Ketosteroid isomerase, here from Cyanobacteriota, belongs to a family of enzymes that shift a double bond within steroids. The site considered is mostly helical, bordered by loops, and offers an antibody Fv both acidic and hydrophobic surfaces.

Target sequence: MSKELIEQAVAGYFDNMVAMNPQGWVDNFAEDGIVYDPVGNPPSIAHETFQDFFGMLSSFFKNIEISKDSIFISANQAAVKWTMKVVAKNDKNASTEGISIFEINEAGKIQKVSAYWDDTALRSQLQGSKNS

Starting Fv: VH: QVQLVQSGAEVKKPGASVKVSCKASGYIDTYSHIHWVRQAPGQGLEWMGRIQLKRGYTKYAPRLQDRVTMTRDTSTSTVYMELSSLRSEDTAVYYCARFEVDDPYDYWGQGTTVTVSS VL: DVVMTQSPLSLPVTLGQPASISCKSSQSLFSFRRMNVVHWFQQRPGQSPRRLIYKIDERASGVPDRFSGSGSGTDFTLKISRVEAEDVGVYYCMQYGLGPPTFGQGTRLEIK

Here is the predicted structure of the unmutated complex.
Amino acid sequence: MSKELIEQAVAGYFDNMVAMNPQGWVDNFAEDGIVYDPVGNPPSIAHETFQDFFGMLSSFFKNIEISKDSIFISANQAAVKWTMKVVAKNDKNASTEGISIFEINEAGKIQKVSAYWDDTALRSQLQGSKNS
Amino acid sequence: QVQLVQSGAEVKKPGASVKVSCKASGYIDTYSHIHWVRQAPGQGLEWMGRIQLKRGYTKYAPRLQDRVTMTRDTSTSTVYMELSSLRSEDTAVYYCARFEVDDPYDYWGQGTTVTVSS
Amino acid sequence: DVVMTQSPLSLPVTLGQPASISCKSSQSLFSFRRMNVVHWFQQRPGQSPRRLIYKIDERASGVPDRFSGSGSGTDFTLKISRVEAEDVGVYYCMQYGLGPPTFGQGTRLEIK
């Protein structure tokens, strides 16, 4: 397994999410590729749910930026530390960070991605102040 | 132009099963989901489940999951909804529909009346 | 399951006047763990439903611009800026994504 194939799959995952490109995103996944996002939620099969996922993203966000802060590759896996910045439809900004673990199959497709992050912290930034 | 055409009305006895078909004519993206929605007489809409055309992945309403099965035949662009152990409260019009979260088009079958009576 | 509560349940409207239908969810639909939206459906007498609004505020194909949707969190609204005779029917909201999809109980719009 070349590191280049792993890097391409990881880049395709993040770049297509930023671009709001559902087909480009899902094309990086094995047909049975599984998403845990965040870990602790019920998993989803990317090819089954990707249009729902992007439709919901575009329902809440005008803009998503993701930087890949660090990438570590070992065997057929990548661990990626990332920072995500979003602008919601109400023009509020939020920022969060997390770690995602990618397992890449022999065809260079994502077989599994596990995202470790706290979505409640992001949500509270976007809901605005109710305490004033 | 996409049309969803459902099988005809059914009269069933309690305890029986019913299988309703929904055939898509025209082009439909294979990642599409076909939803099943029912409406008892004089009542509102109830979501029953969905099936993805490409892979046959299903999700069912928890209240129905032990009695409902959805299948598809990709060669004929047809989906099926089977409801077992029928009760009088299953008397309803059953609709198949295609709609997606981020797609401005939706398509609905004409409805299939299922009557459960002794 | 998320309960969607519509009000009013019966809505008599004079032709040409505005109409507004409220839909409230029992849980906030701002859950990043389970991405959620609200759709609005219309069912004319004797017909299959059709979608009017998807993703909270987007008009479905062929829907006149007198229909609009809005809302966030637990509070969602369908508005008709000027009611026409063809708008008679029952209107349903539906949440999608937080557990099983669930419909509101419906709002019957009538011309008075």

All structures and binding effects here are computed predictions, not experimental results. H: and L: mark the antibody's heavy and light chains, unprefixed residues belong to the target, and numbering runs sequentially along each chain. Each mutant is compared with the parent sequence, the best design so far.

Problem: H:Tyr57 rests against Ile45 and Glu48, and H:Lys59 forms a salt bridge with Glu48. What follows from H:Tyr57Asn with H:Lys59Phe?

Solution: The predicted effect is negative, and the parent sequence stays. The mutant cannot be placed reliably on the target. Removing both an aromatic ring and a positive charge beside Glu48 is a plausible cause.

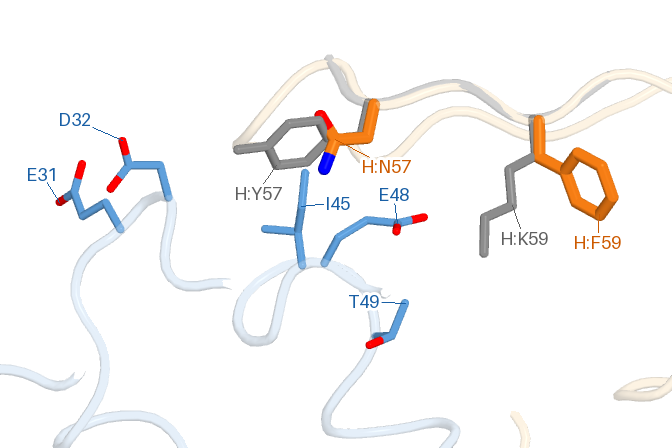
H:Tyr57Asn and H:Lys59Phe are overlaid on the parent pose near Ile45 and Glu48, with old side chains gray, new ones orange and target residues blue. Here and below, any dashes link polar atoms that lie close in one sampled model; the text follows the consensus of the predictions, so the two can differ.

Problem: L:Phe30 touches Phe60, while L:Phe32 lies against Phe61, Trp117, Asp119, Arg123 and Leu126. How do L:Phe30Ser and L:Phe32Ile fare together?

Solution: Their predicted effect is strongly negative, with no dependable pose. Losing both rings probably leaves this largely hydrophobic patch poorly covered.

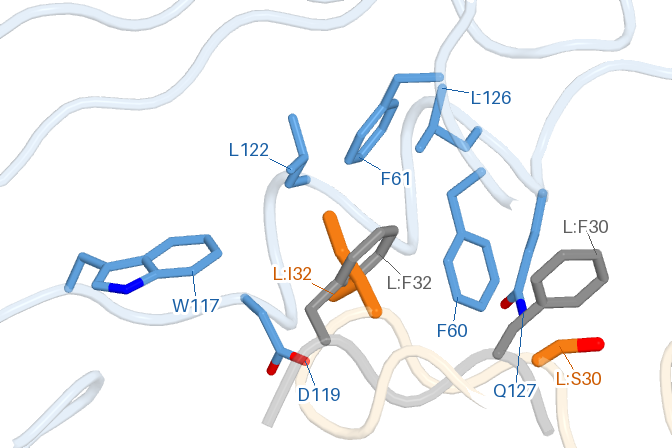
L:Phe30Ser and L:Phe32Ile appear with Phe60, Phe61 and Trp117.

Problem: In CDR-H3, H:Val101 contacts Asp52, Gly55 and Met56, and H:Asp102 contacts Gly55. What do H:Val101Tyr and H:Asp102His do?

Solution: They have a strongly negative predicted effect and leave the binding geometry uncertain. Gly55 has no side chain, so the loop can approach the helix closely, perhaps too closely for larger rings.

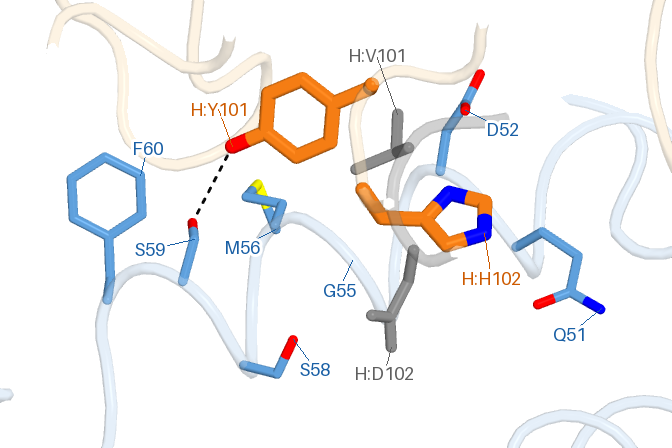
H:Val101Tyr and H:Asp102His are shown beside Asp52, Gly55 and Met56.

Problem: Neither H:Thr30 nor L:Ser31 touches the target consistently. What happens with H:Thr30Gly and L:Ser31Leu?

Solution: The predicted effect is positive, and both mutations enter the parent sequence. L:Leu31 now leans on Arg123, while H:Gly30 makes no lasting contact. Leucine may help by covering the arginine's aliphatic stem, though glycine could contribute through loop shape.

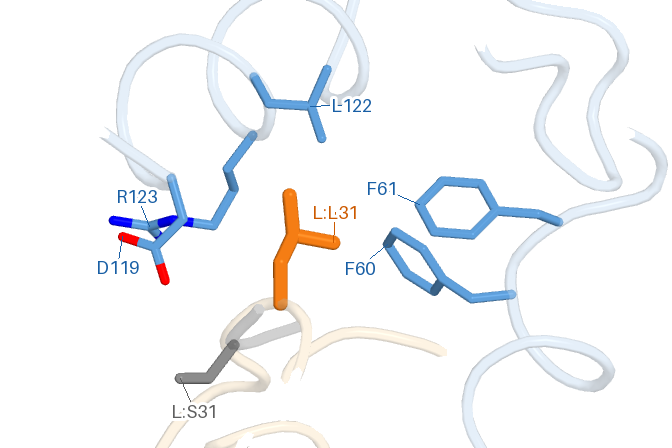
L:Ser31Leu is shown with Phe60, Leu122 and Arg123.

Problem: H:Val101 sits against Asp52, Gly55 and Met56, and L:Val37 grazes Met56 and Ser59. What comes of H:Val101Phe plus L:Val37Thr?

Solution: A strongly negative effect is predicted, and no trustworthy pose emerges. Another ring at H:101 suggests crowding, but threonine's hydroxyl may also suit the surroundings of Met56 poorly.

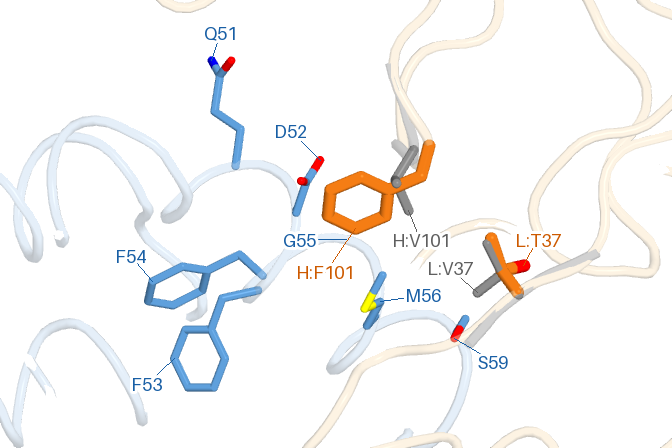
H:Val101Phe and L:Val37Thr are overlaid on the parent pose near Asp52, Gly55, Met56 and Ser59.

Problem: L:Arg33 contacts Asp37 and Phe53 and hydrogen-bonds to Ser44. L:Tyr96 hydrogen-bonds to Asp52 and lies against it and Met56. What is the effect of L:Arg33Tyr with L:Tyr96Asn?

Solution: It is predicted to be strongly negative, with the mutant's placement unresolved. Asparagine is probably too short to replace tyrosine's bond and packing, and losing a positive charge near Asp37 may add to the cost.

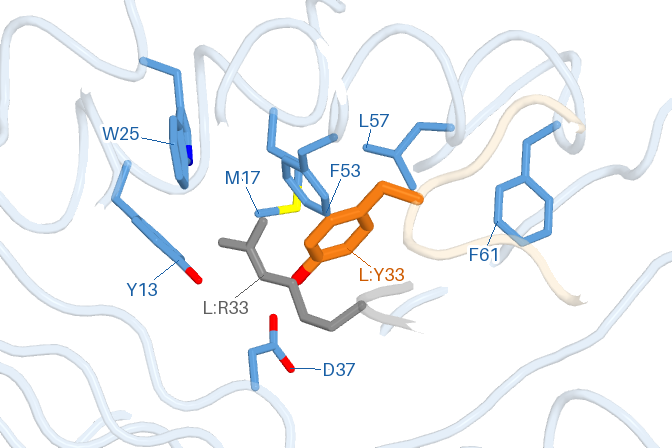
L:Arg33Tyr is overlaid on the parent pose near Asp37, Phe53 and Leu57.

Problem: L:Leu31 touches Arg123, while L:Lys55 lies along Gly55 and Ser59 and hydrogen-bonds to Ser58. How does a mutant with L:Leu31Thr and L:Lys55Glu compare?

Solution: The predicted effect is strongly negative, and its contacts cannot be assigned reliably. Threonine offers less hydrophobic surface, and glutamate replaces a hydrogen-bond donor with negative charge near an already acidic helix. Either could be responsible.

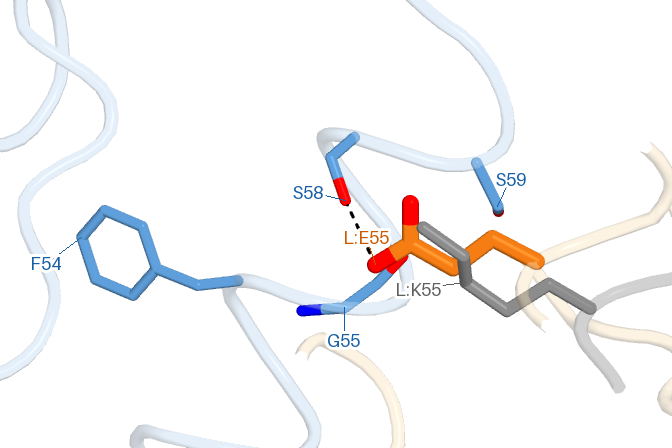
L:Lys55Glu appears with Gly55, Ser58 and Ser59.

Problem: H:Tyr105 and L:Asn36 both lack persistent target contacts. What do H:Tyr105Asp and L:Asn36Ser bring?

Solution: Together they have a positive predicted effect and are carried forward. L:Ser36 brushes Met56 and Phe60, while H:Asp105 gains no regular partner. Such slight contacts do not explain the gain.

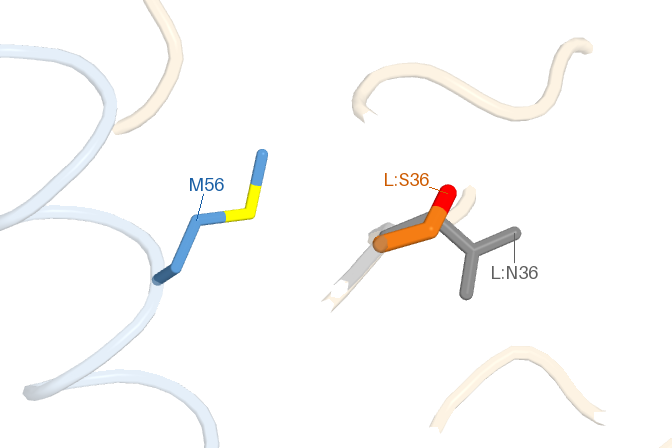
L:Asn36Ser is shown beside Met56.

Problem: H:Gly30 has no stable target contact, and L:Ser36 lightly touches Met56 and Phe60. What results from the reversions H:Gly30Thr and L:Ser36Asn?

Solution: The effect is predicted to be negative, so glycine and serine stay. H:Thr30 makes no lasting contact, and L:Asn36 grazes only Phe60. At least one of the smaller residues seems useful, possibly by letting its loop settle.

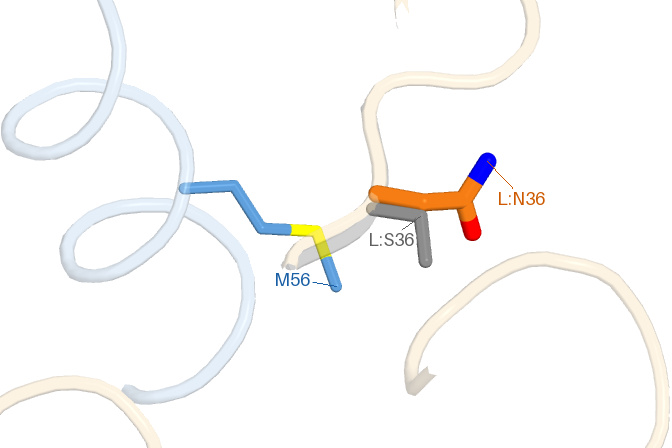
L:Ser36Asn is drawn next to Met56.

Problem: H:Ser32 just reaches Gln51, and H:Lys59 now only skims Glu48 and Thr49. How do H:Ser32Leu and H:Lys59Tyr fare?

Solution: Their predicted effect is strongly negative. The antibody adopts a different pose, with H:Tyr59 against Gln51 and H:Leu32 faintly touching Lys89. The bulkier side chains may not fit the previous arrangement.

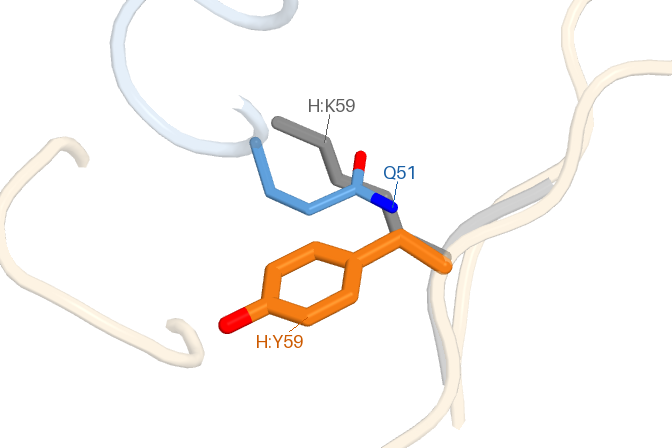
H:Lys59Tyr appears with Gln51, the parent antibody overlaid on the mutant's pose.

Problem: H:Arg55 contacts Glu31 and His47, forming a salt bridge with the former, and H:Glu100 sits close to Asp52. What happens with H:Arg55Gly and H:Glu100Gly?

Solution: A positive effect is predicted, and both mutations join the parent sequence. Neither glycine keeps a regular target contact. Elsewhere, H:Asp29 gains a hydrogen bond to Gln51, and H:Tyr57 loses one to the Glu31 backbone. Relieving repulsion from Asp52 may outweigh the lost salt bridge, although neither mutation is tested alone.

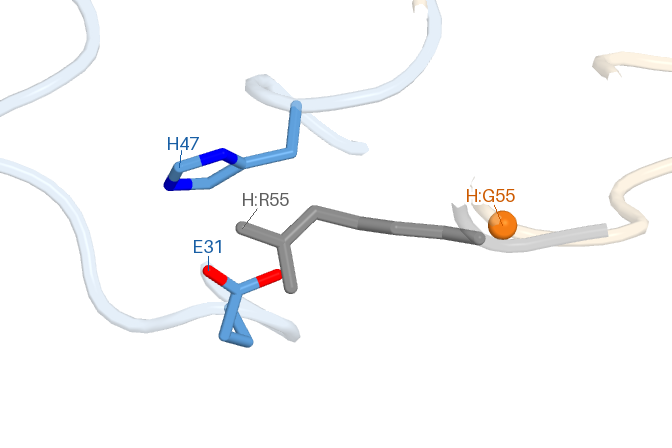
H:Arg55Gly is shown with Glu31 and His47.

Problem: H:Val101 still meets Asp52, Gly55 and Met56, while L:Arg34 grazes Asn41. What does H:Val101Phe do when paired with L:Arg34His?

Solution: The predicted effect is strongly negative. Both new residues keep the old partners, but L:Val37 loses its packing against Met56, and L:Asp57 and L:Glu58 lose salt bridges to Lys89. The ring may wedge the light chain away, which fits all three mutants with an aromatic at H:101, though each carries a second mutation.

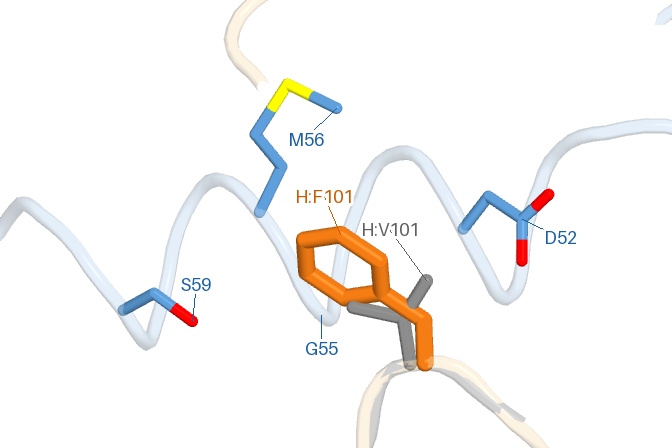
H:Val101Phe appears beside Asp52, Gly55, Met56 and Ser59.

Problem: L:Phe32 lies among Leu57, Phe61, Trp117 and Leu122, and L:Arg33 rests on Asp37 and Pro38. What follows from L:Phe32Arg with L:Arg33Ser?

Solution: This pair has a strongly negative predicted effect and yields no reliable pose. Burying a charge among hydrophobic residues is probably costly, and serine may be too short to reach Asp37 and Pro38.

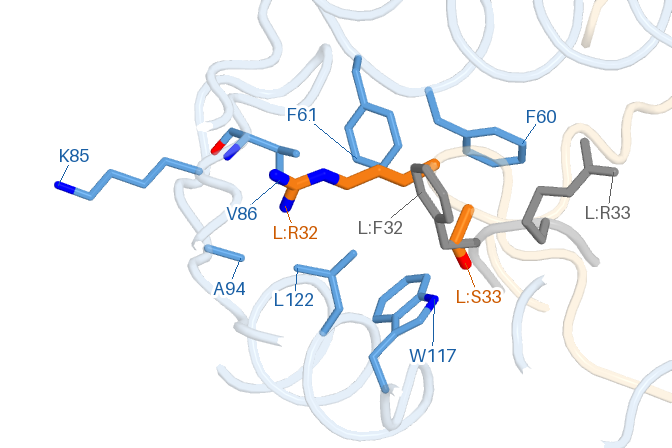
L:Phe32Arg and L:Arg33Ser are overlaid on the parent pose near Phe61, Trp117 and Leu122.

Problem: H:Gly30 lacks a consistent partner, and H:His33 makes marginal contact with Glu48 and Asp52. What comes of H:Gly30Leu and H:His33Tyr?

Solution: Their effect is predicted to be strongly negative. H:Tyr33 hydrogen-bonds to the Glu48 backbone, but L:Phe32 loses contact with Phe61, and L:Asp57 loses its salt bridge to Lys89. Added heavy-chain bulk may shift the antibody, gaining one bond at the light chain's expense.

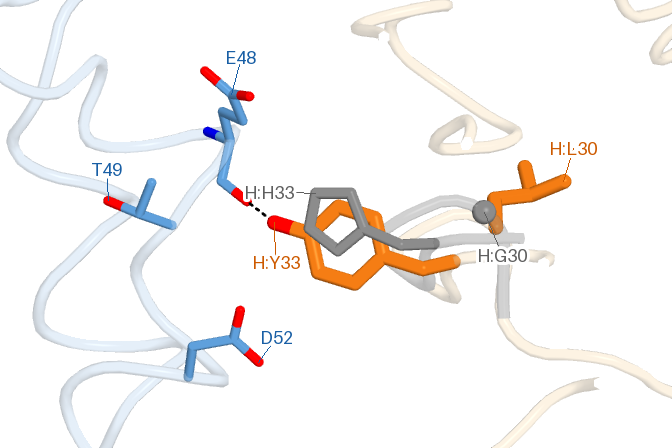
H:Gly30Leu and H:His33Tyr are shown with Glu48, Thr49 and Asp52.

Problem: L:Ser28 brushes Arg123 and Gln127, while L:Phe32 contacts Leu57, Phe61, Trp117 and Leu122. How do L:Ser28Phe and L:Phe32Ile fare?

Solution: The predicted effect is about neutral, and the parent sequence stays. L:Phe28 lies against Arg123 and Gln127, and L:Ile32 against Phe61, Trp117, Asp119 and Leu122, while L:Phe30 trades Gln127 for Phe61. Isoleucine seems tolerable here, which points to L:Phe30Ser as the costlier partner in the earlier L:Phe32Ile mutant. However, the parent sequences differ, and L:Phe28 could be offsetting a loss.

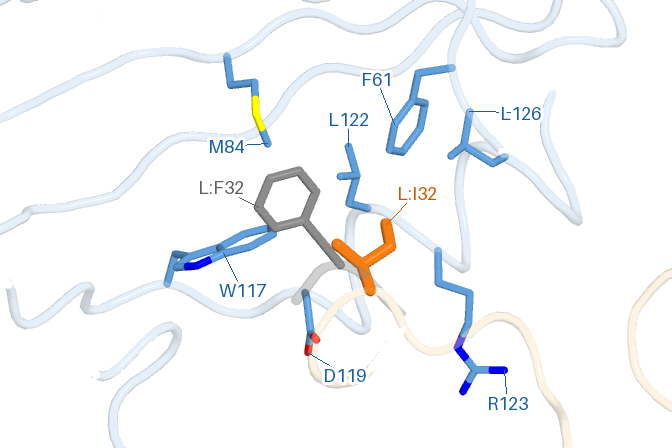
L:Phe32Ile appears with Phe61, Trp117, Asp119 and Leu122.

The best design overall carries H:Thr30Gly, H:Arg55Gly, H:Glu100Gly, H:Tyr105Asp, L:Ser31Leu and L:Asn36Ser. Their combined predicted effect relative to the start is strongly positive, and the interface is modelled with confidence.

Final Fv: VH: QVQLVQSGAEVKKPGASVKVSCKASGYIDGYSHIHWVRQAPGQGLEWMGRIQLKGGYTKYAPRLQDRVTMTRDTSTSTVYMELSSLRSEDTAVYYCARFGVDDPDDYWGQGTTVTVSS VL: DVVMTQSPLSLPVTLGQPASISCKSSQSLFLFRRMSVVHWFQQRPGQSPRRLIYKIDERASGVPDRFSGSGSGTDFTLKISRVEAEDVGVYYCMQYGLGPPTFGQGTRLEIK

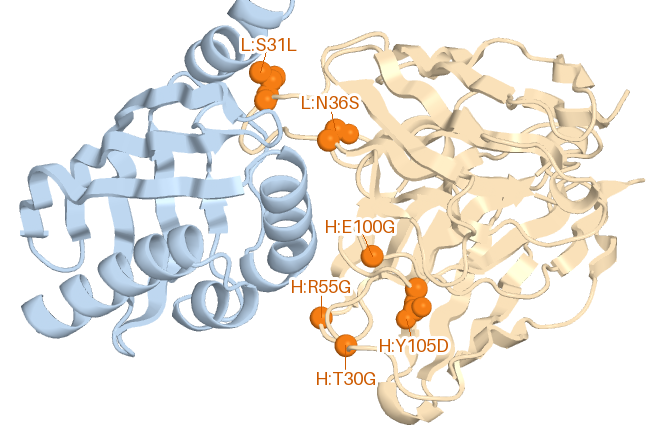
The whole final complex shows the target in pale blue, the antibody in pale orange and the side chains that differ from the start as orange spheres.

Against this target, the predictions favor a hydrophobic CDR-L1. L:Phe30, L:Leu31, L:Phe32 and L:Met35 cover the surface around Leu57, Phe60, Phe61, Trp117 and Arg123, with isoleucine a possible alternative at L:32. Next to them, compact H:Val101 and L:Val37 meet Met56, and L:Tyr96 supplies both a ring and a hydrogen bond to Asp52. Around this core they favor complementary charges and polar partners: H:Arg50 for Glu48 and Asp52, L:Arg33 near Asp37, L:Lys55 for Ser58, and L:Asp57 and L:Glu58 for Lys89. H:Tyr57 adds aromatic packing against Ile45 and Glu48.

Because the mutations come in pairs, advice on single positions is inferred. The predictions lean toward small residues at H:30 and L:36 and no negative charge at H:100. They disfavor aromatics at H:101, polar or charged replacements for the CDR-L1 phenylalanines, an acid at L:55, and extra bulk in CDR-H1, even where it adds a local contact.